The binder, a nanobody, covers a largely helical surface of a MerR-family DNA-binding transcriptional regulator, where exposed leucines and a proline lie among charged side chains and adjoining loops. Nothing here comes from measurement: all structures and outcomes are predicted.

Target sequence: MRIGELATRTGASVRSIRYYESQGLLEANRTSSGQRVFDARAVERVALIRRLLDAGLGSRAILDVLPCLTDPTLRTPYLARRLGEERARILAEADQLTRTAAALERVIVDLAAVPEKIPSDRQGIEP

Starting nanobody, numbered sequentially along the chain: EVQLVESGGGVVQPGGSLRLSCVASRIRNGLRAEAWYRQTPGNQRDWLATIFSRGPTGYADSVKGRFTVSRDNAKNTVYLQMNSLRPEDTALYYCRDALFNYWGQGTLVTVSS

Predicted structure:
């Protein structure tokens, strides 16, 4: 199928599909006129690439993860360590965001303590 | 399309060493996980070793410590260094591009006295 049909069938943009090919994640054959042609397996491959990108994996990690998802014999301690490192990095970022949100909450609480009172008062001046 | 060609097979005595090569043509845009397998007649191909895109490796227990997989990126070549060879290592050896599931044609290794 041509790149436009692949885009339609997967919901990916043509630009994204070109990007996946440029990163080595997707492969196209060429016609005699030089146009890209993808086989039927490309639909599933694009969907899987998008899922892994949505999970926060970069293209270099995806290059190693893809083979292991389809062939369990390729699964090694390396993949588990690599994915664990990425998860740890993401959790550290989440923790930092949680701390930032807590700091803002303190500011909000301080501002909600409205000094509405007239201290006081009644002293003597009338208008 | 990626084409893989293995070479370096031959006849060697037990205890000897041999280095297999897998040359990949038409590789584009980076490194891929490459794997070595072997097959004896009437059996399924057995996984031996993988080298991942960034260089880390994994090995089957049967060859760990004896076989080493490596890569020369400038030549698009993956190697399998086989040491302390035994008669049971006699097999047809294949390389595989695991990302797109391409296989080479195989190179024969015979270990006999």

The first candidate is R28Q+R96H+F100Q+Y102R. In the starting binder, Arg28 lies near target Arg30, Arg96 pairs with target Asp71, Phe100 rests on target Leu25 to Glu27 and Arg45, and Tyr102 hydrogen-bonds to target Glu27. Relative to the start, the candidate is predicted to bind far worse. It cannot be placed reliably, perhaps because a salt bridge and two aromatic side chains disappear together.

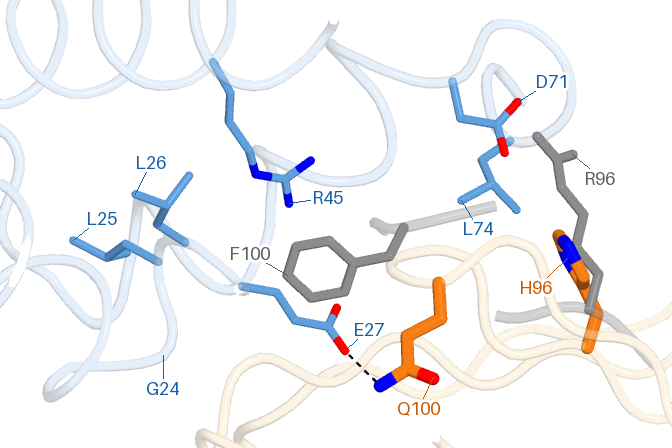
F100Q and R96H near target Leu25, Glu27, Arg45 and Asp71, with old side chains gray, new ones orange and target residues blue. These views use one predicted model apiece and draw its polar contacts as dashes; the text counts only contacts that most of the models share.

A33P+G58V changes two small residues: Ala33 grazes target Asp64 and Pro67, and Gly58 grazes target Thr76. Predicted binding is stronger, and this candidate becomes the current lead. Pro33 packs against target Leu63 and Pro67, and Val58 against target Thr76, suggesting that they fill spare room. Binder Arg32 also gains a salt bridge to target Glu27.

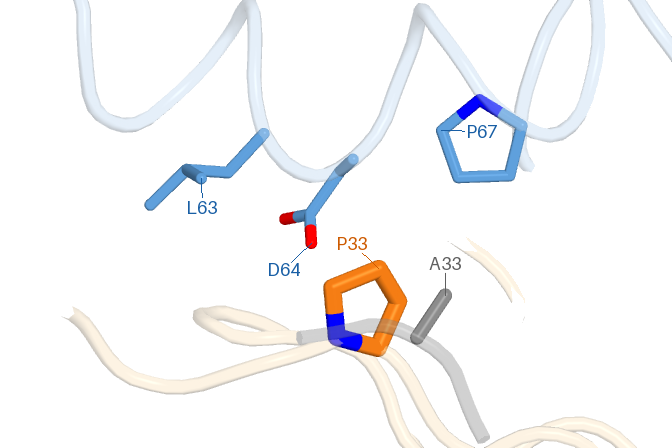
A33P beside target Leu63, Asp64 and Pro67.

L31Y+F100W replaces Leu31, which brushes target Leu63, and Phe100, seated on target Leu25 to Glu27 and Arg45. The pair produces much weaker modelled binding. Trp100 keeps the same partners and Tyr31 finds no lasting one, while binder Arg32 and Tyr102 lose interactions with target Glu27. The larger ring may disturb its neighbors.

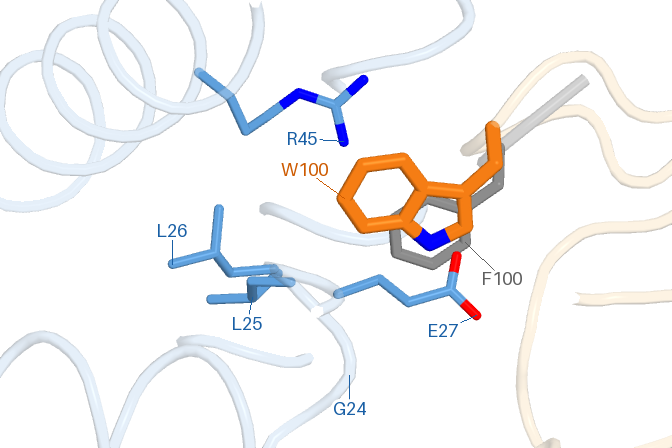
F100W against target Gly24 to Glu27 and Arg45.

In S53T+V58A, the outgoing Ser53 hydrogen-bonds to target Asp64 and the Arg60 backbone, and Val58 touches target Thr76. The computed comparison with the current lead is roughly a tie, and the lead stays. Thr53 loses the bond to target Arg60 but keeps those to Asp64, plausibly because it retains a hydroxyl. Ala58 scarcely reaches target Thr76.

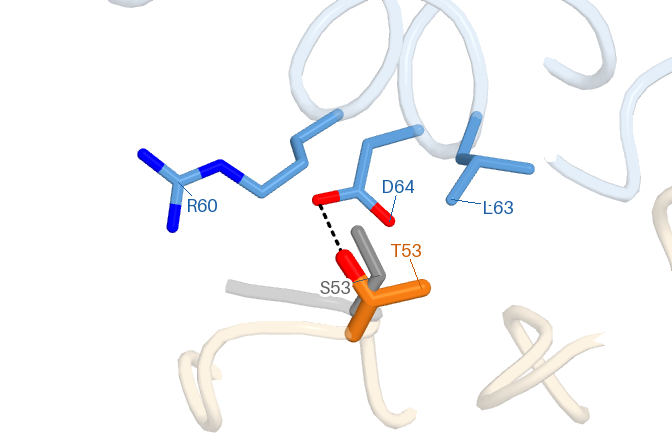
S53T with target Arg60, Leu63 and Asp64.

F52Y+A98L alters Phe52, which lies against target Asp64 and Cys68, and Ala98, against target Pro67. The variant gains predicted affinity and becomes the current lead. Tyr52 packs against target Asp64 and Tyr78 and hydrogen-bonds to Thr76, while Leu98 spans target Pro67 and Leu74. Either the added hydroxyl or the wider nonpolar contact could be responsible.

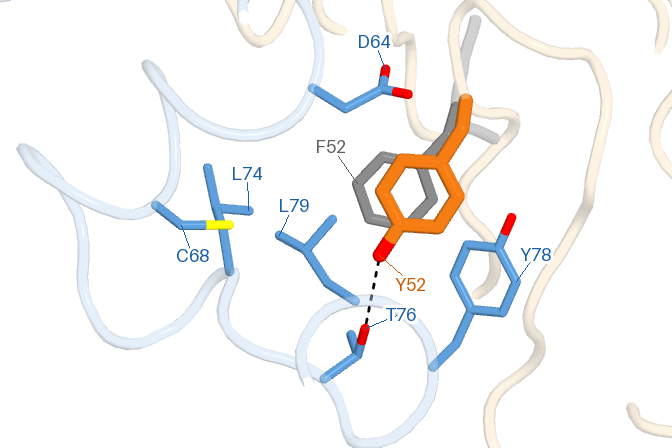
F52Y among target Asp64, Cys68, Thr76 and Tyr78.

S53L+L98E replaces the serine bonded to target Arg60 and Asp64 and the leucine covering target Pro67 and Leu74. Computed binding strength seems far lower than for the current lead. Leu53 packs against target Arg60 and Leu63 but holds Asp64 only through its backbone. Glu98 puts a charge against the same nonpolar partners, which is probably costly.

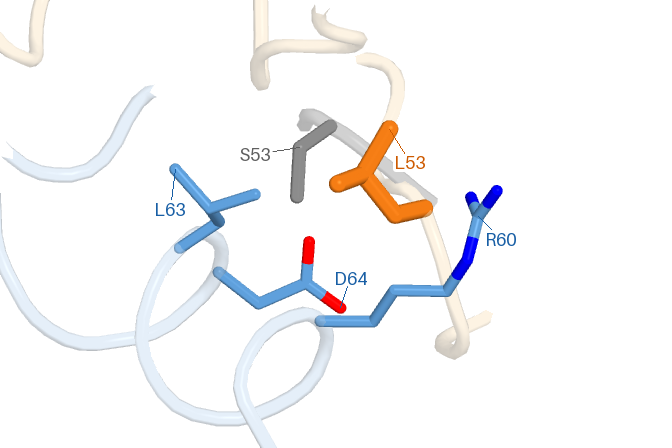
S53L beside target Arg60, Leu63 and Asp64.

R26P+R28Q+S53L+P56G changes that serine again, along with Arg26, which lacks a stable partner, Arg28, which skims target Glu27, and Pro56, which rests on target Tyr78. Relative to the current lead, it is expected to bind far worse. No dependable pose emerges, so the missing hydroxyl and altered loop flexibility are only possible causes.

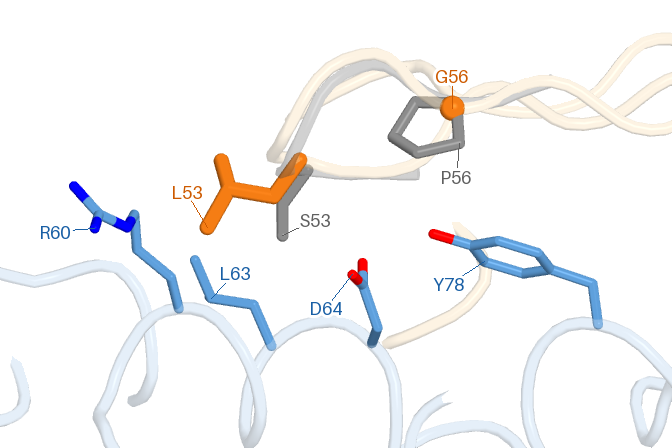
S53L and P56G, laid onto the earlier design's pose, near target Arg60, Leu63, Asp64 and Tyr78.

R28K+S53Q revisits Arg28, at the fringe of target Glu27, and Ser53, bonded to target Arg60 and Asp64. Binding is expected to be weaker. Lys28 makes no lasting contact, and Gln53 packs like the leucine, keeping only its backbone bond to target Asp64. Although polar, glutamine may be too long to replace serine.

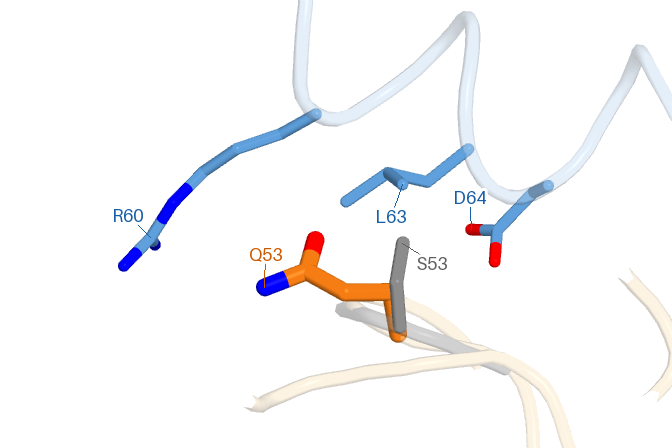
S53Q near target Arg60, Leu63 and Asp64.

N29Q+P33W exchanges Asn29, which bonds to the backbone of target Glu21 and touches Ser22, and Pro33, which sits on target Leu63. The predicted result is much weaker binding. The complex cannot be modelled with confidence, and tryptophan may be too bulky for a site that accepts alanine and proline.

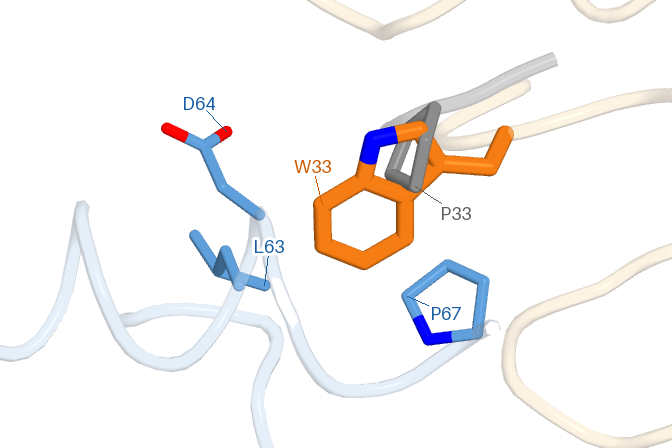
P33W with target Leu63, Asp64 and Pro67.

R26K+N29R changes the unengaged Arg26 and the same asparagine beside target Glu21 and Ser22. Against the current lead, modelled binding is about even, and neither substitution is kept. Arg29 only grazes target Ser22 and Gly24, and Lys26 stays unengaged, so the asparagine's hydrogen bond appears dispensable.

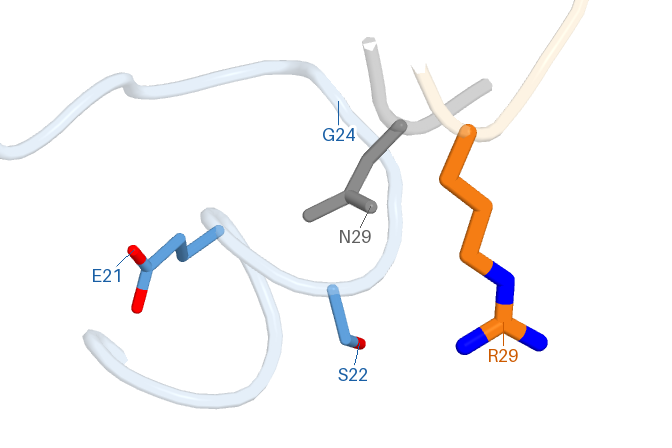
N29R near target Glu21, Ser22 and Gly24.

N29F+Y52R replaces that asparagine together with Tyr52, which contacts target Asp64, Thr76 and Tyr78. The variant loses a great deal of predicted affinity. Its placement is uncertain, but the loss of the ring at binder position 52 is one plausible cause, as is the new bulk at 29.

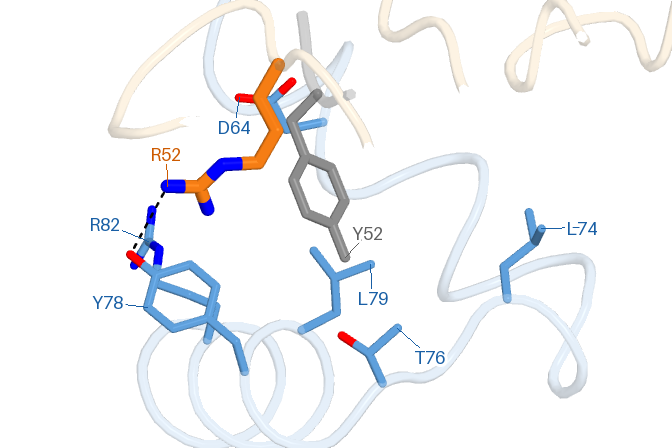
Y52R among target Asp64, Thr76, Tyr78 and Arg82.

R32I+P56L removes Arg32, salt-bridged to target Glu27, and Pro56, lying on target Tyr78. Computed binding strength seems lower than for the current lead. Ile32 has no stable partner, while Leu56 still meets target Tyr78. The lost charge pair or a change in loop shape may account for the decline.

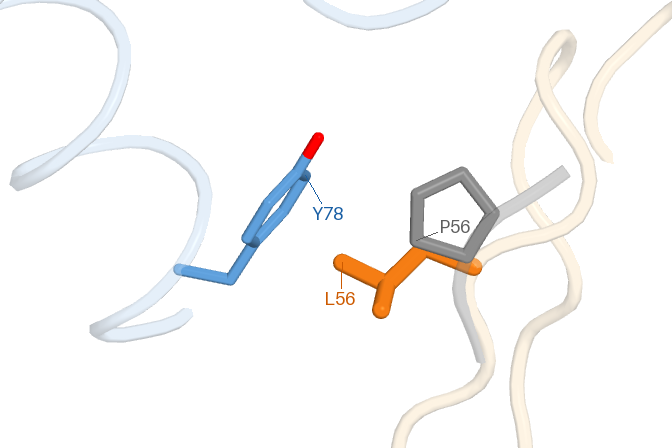
P56L against target Tyr78.

In G30V+L31Y+P56D+L99I, the original Gly30 and Leu31 brush target Gln23 and Leu63, respectively. Pro56 meets target Tyr78, and Leu99 covers target Leu63, Leu66 and Pro67 while its backbone bonds to target Arg45. The candidate is predicted to bind better than the current lead and replaces it. Tyr31 packs against target Arg60, Asp56 adds a hydrogen bond to target Tyr78, Ile99 preserves the leucine's contacts, and Val30 makes no steady ones. Binder Arg28 gains a salt bridge to target Glu21 as binder Arg32 loses its own. The new contacts may all help, but no substitution can be credited alone.

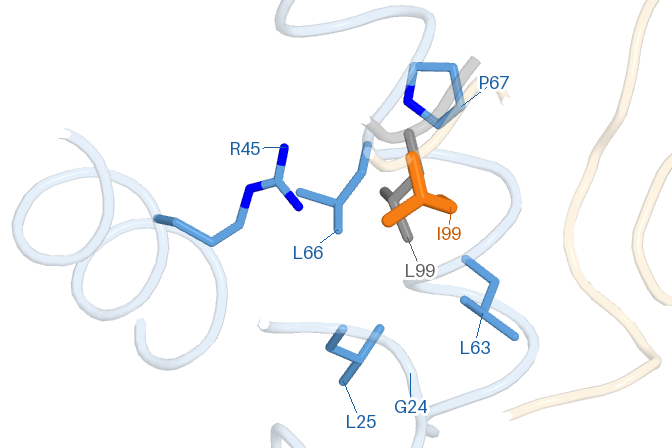
L99I among target Arg45, Leu63, Leu66 and Pro67.

P33S+F100Y alters Pro33, on target Leu63 and Pro67, and Phe100, on target Gly24 to Glu27. Predicted binding is far weaker. There is no trustworthy pose to interpret, though both substitutions bring hydroxyls to sites that may prefer nonpolar groups.

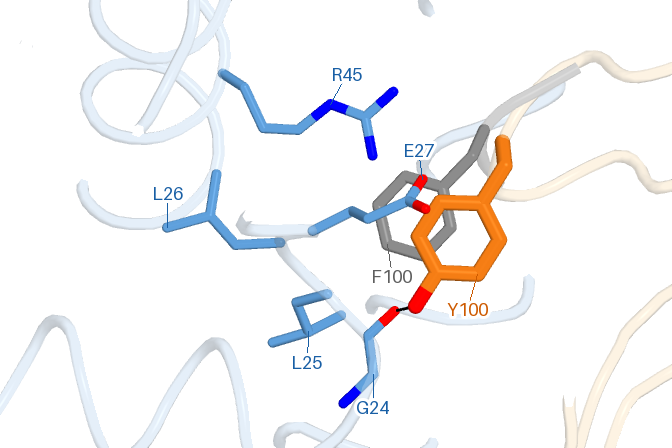
F100Y beside target Gly24 to Glu27 and Arg45.

S53W+R54E replaces Ser53, bonded to target Arg60 and Asp64, and Arg54, which pairs with target Glu85 while lying against target Arg82. The pair produces weaker modelled binding. Trp53 packs against target Arg60 and Leu63 but keeps only the backbone bond to Asp64. Glu54 bridges to target Arg82 yet approaches the like-charged Asp64, so both substitutions may sit poorly beside this aspartate.

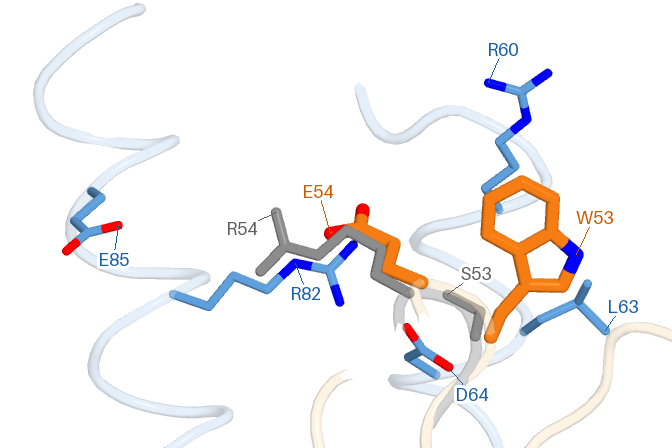
S53W and R54E with target Arg60, Asp64, Arg82 and Glu85.

R28T+R32P+S53T+V58A changes Arg28, paired with target Glu21, the now unpartnered Arg32, Ser53 at target Arg60 and Asp64, and Val58 on target Tyr78. The predicted advantage goes to the current lead. Thr28 and Pro32 make no lasting contact, Thr53 retains the bonds to target Asp64, and Ala58 meets target Thr76. Because S53T+V58A is computed to be about neutral in an earlier lead, the lost salt bridge or the proline's backbone constraint is the likelier cause.

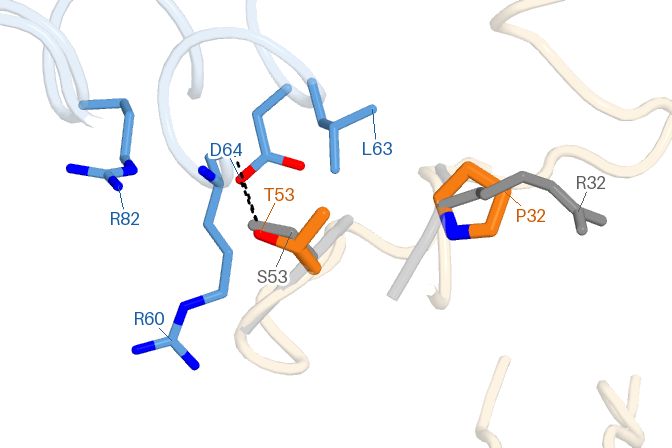
S53T and R32P with target Arg60, Leu63, Asp64 and Arg82.

L98F+I99F enlarges Leu98, on target Pro67 and Leu74, and Ile99, on target Leu63, Leu66 and Pro67. The variant loses computed affinity. Both rings keep these partners, and Phe99 adds packing against target Leu25 and Arg45, so the contacts do not readily explain the loss.

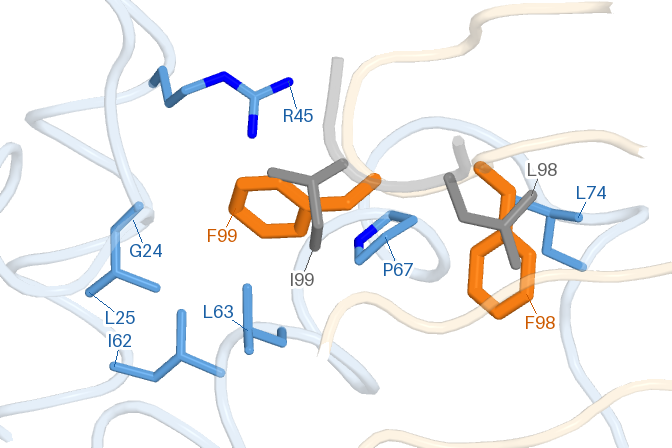
I99F and L98F among target Leu25, Arg45, Leu63, Pro67 and Leu74.

The best design overall carries G30V+L31Y+A33P+F52Y+P56D+G58V+A98L+L99I. Its interface is modelled confidently, and it is predicted to bind far better than the start.

Final sequence: EVQLVESGGGVVQPGGSLRLSCVASRIRNVYRPEAWYRQTPGNQRDWLATIYSRGDTVYADSVKGRFTVSRDNAKNTVYLQMNSLRPEDTALYYCRDLIFNYWGQGTLVTVSS

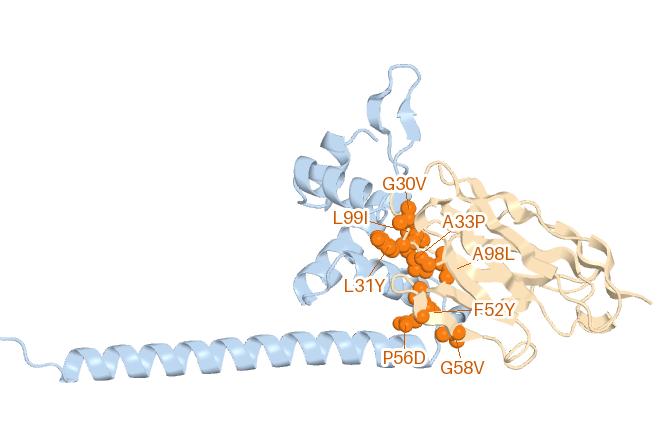
The final complex, with the target pale blue, the binder pale orange and side chains that differ from the start as orange spheres.

The predictions favor a binder that covers target Leu63, Leu66, Pro67 and Leu74 with moderately sized nonpolar side chains: proline at 33, leucine at 98, and isoleucine or leucine at 99. They favor phenylalanine at 100 on the target's Gly24 to Glu27 loop, tyrosine at 52 against target Asp64 and Tyr78, and a small hydroxyl residue at 53 to bond with that aspartate. Around this core, binder Arg28, Arg54 and Arg96 pair with target Glu21, Glu85 and Asp71, and binder Asp56 and Tyr102 hydrogen-bond to target Tyr78 and Glu27.

The predictions disfavor candidates with long or bulky residues at 53, tryptophan or serine at 33, arginine at 52, glutamate at 98, phenylalanines at 98 and 99, or any tested replacement of Phe100. Since every candidate combines substitutions, these preferences for individual positions remain inferences.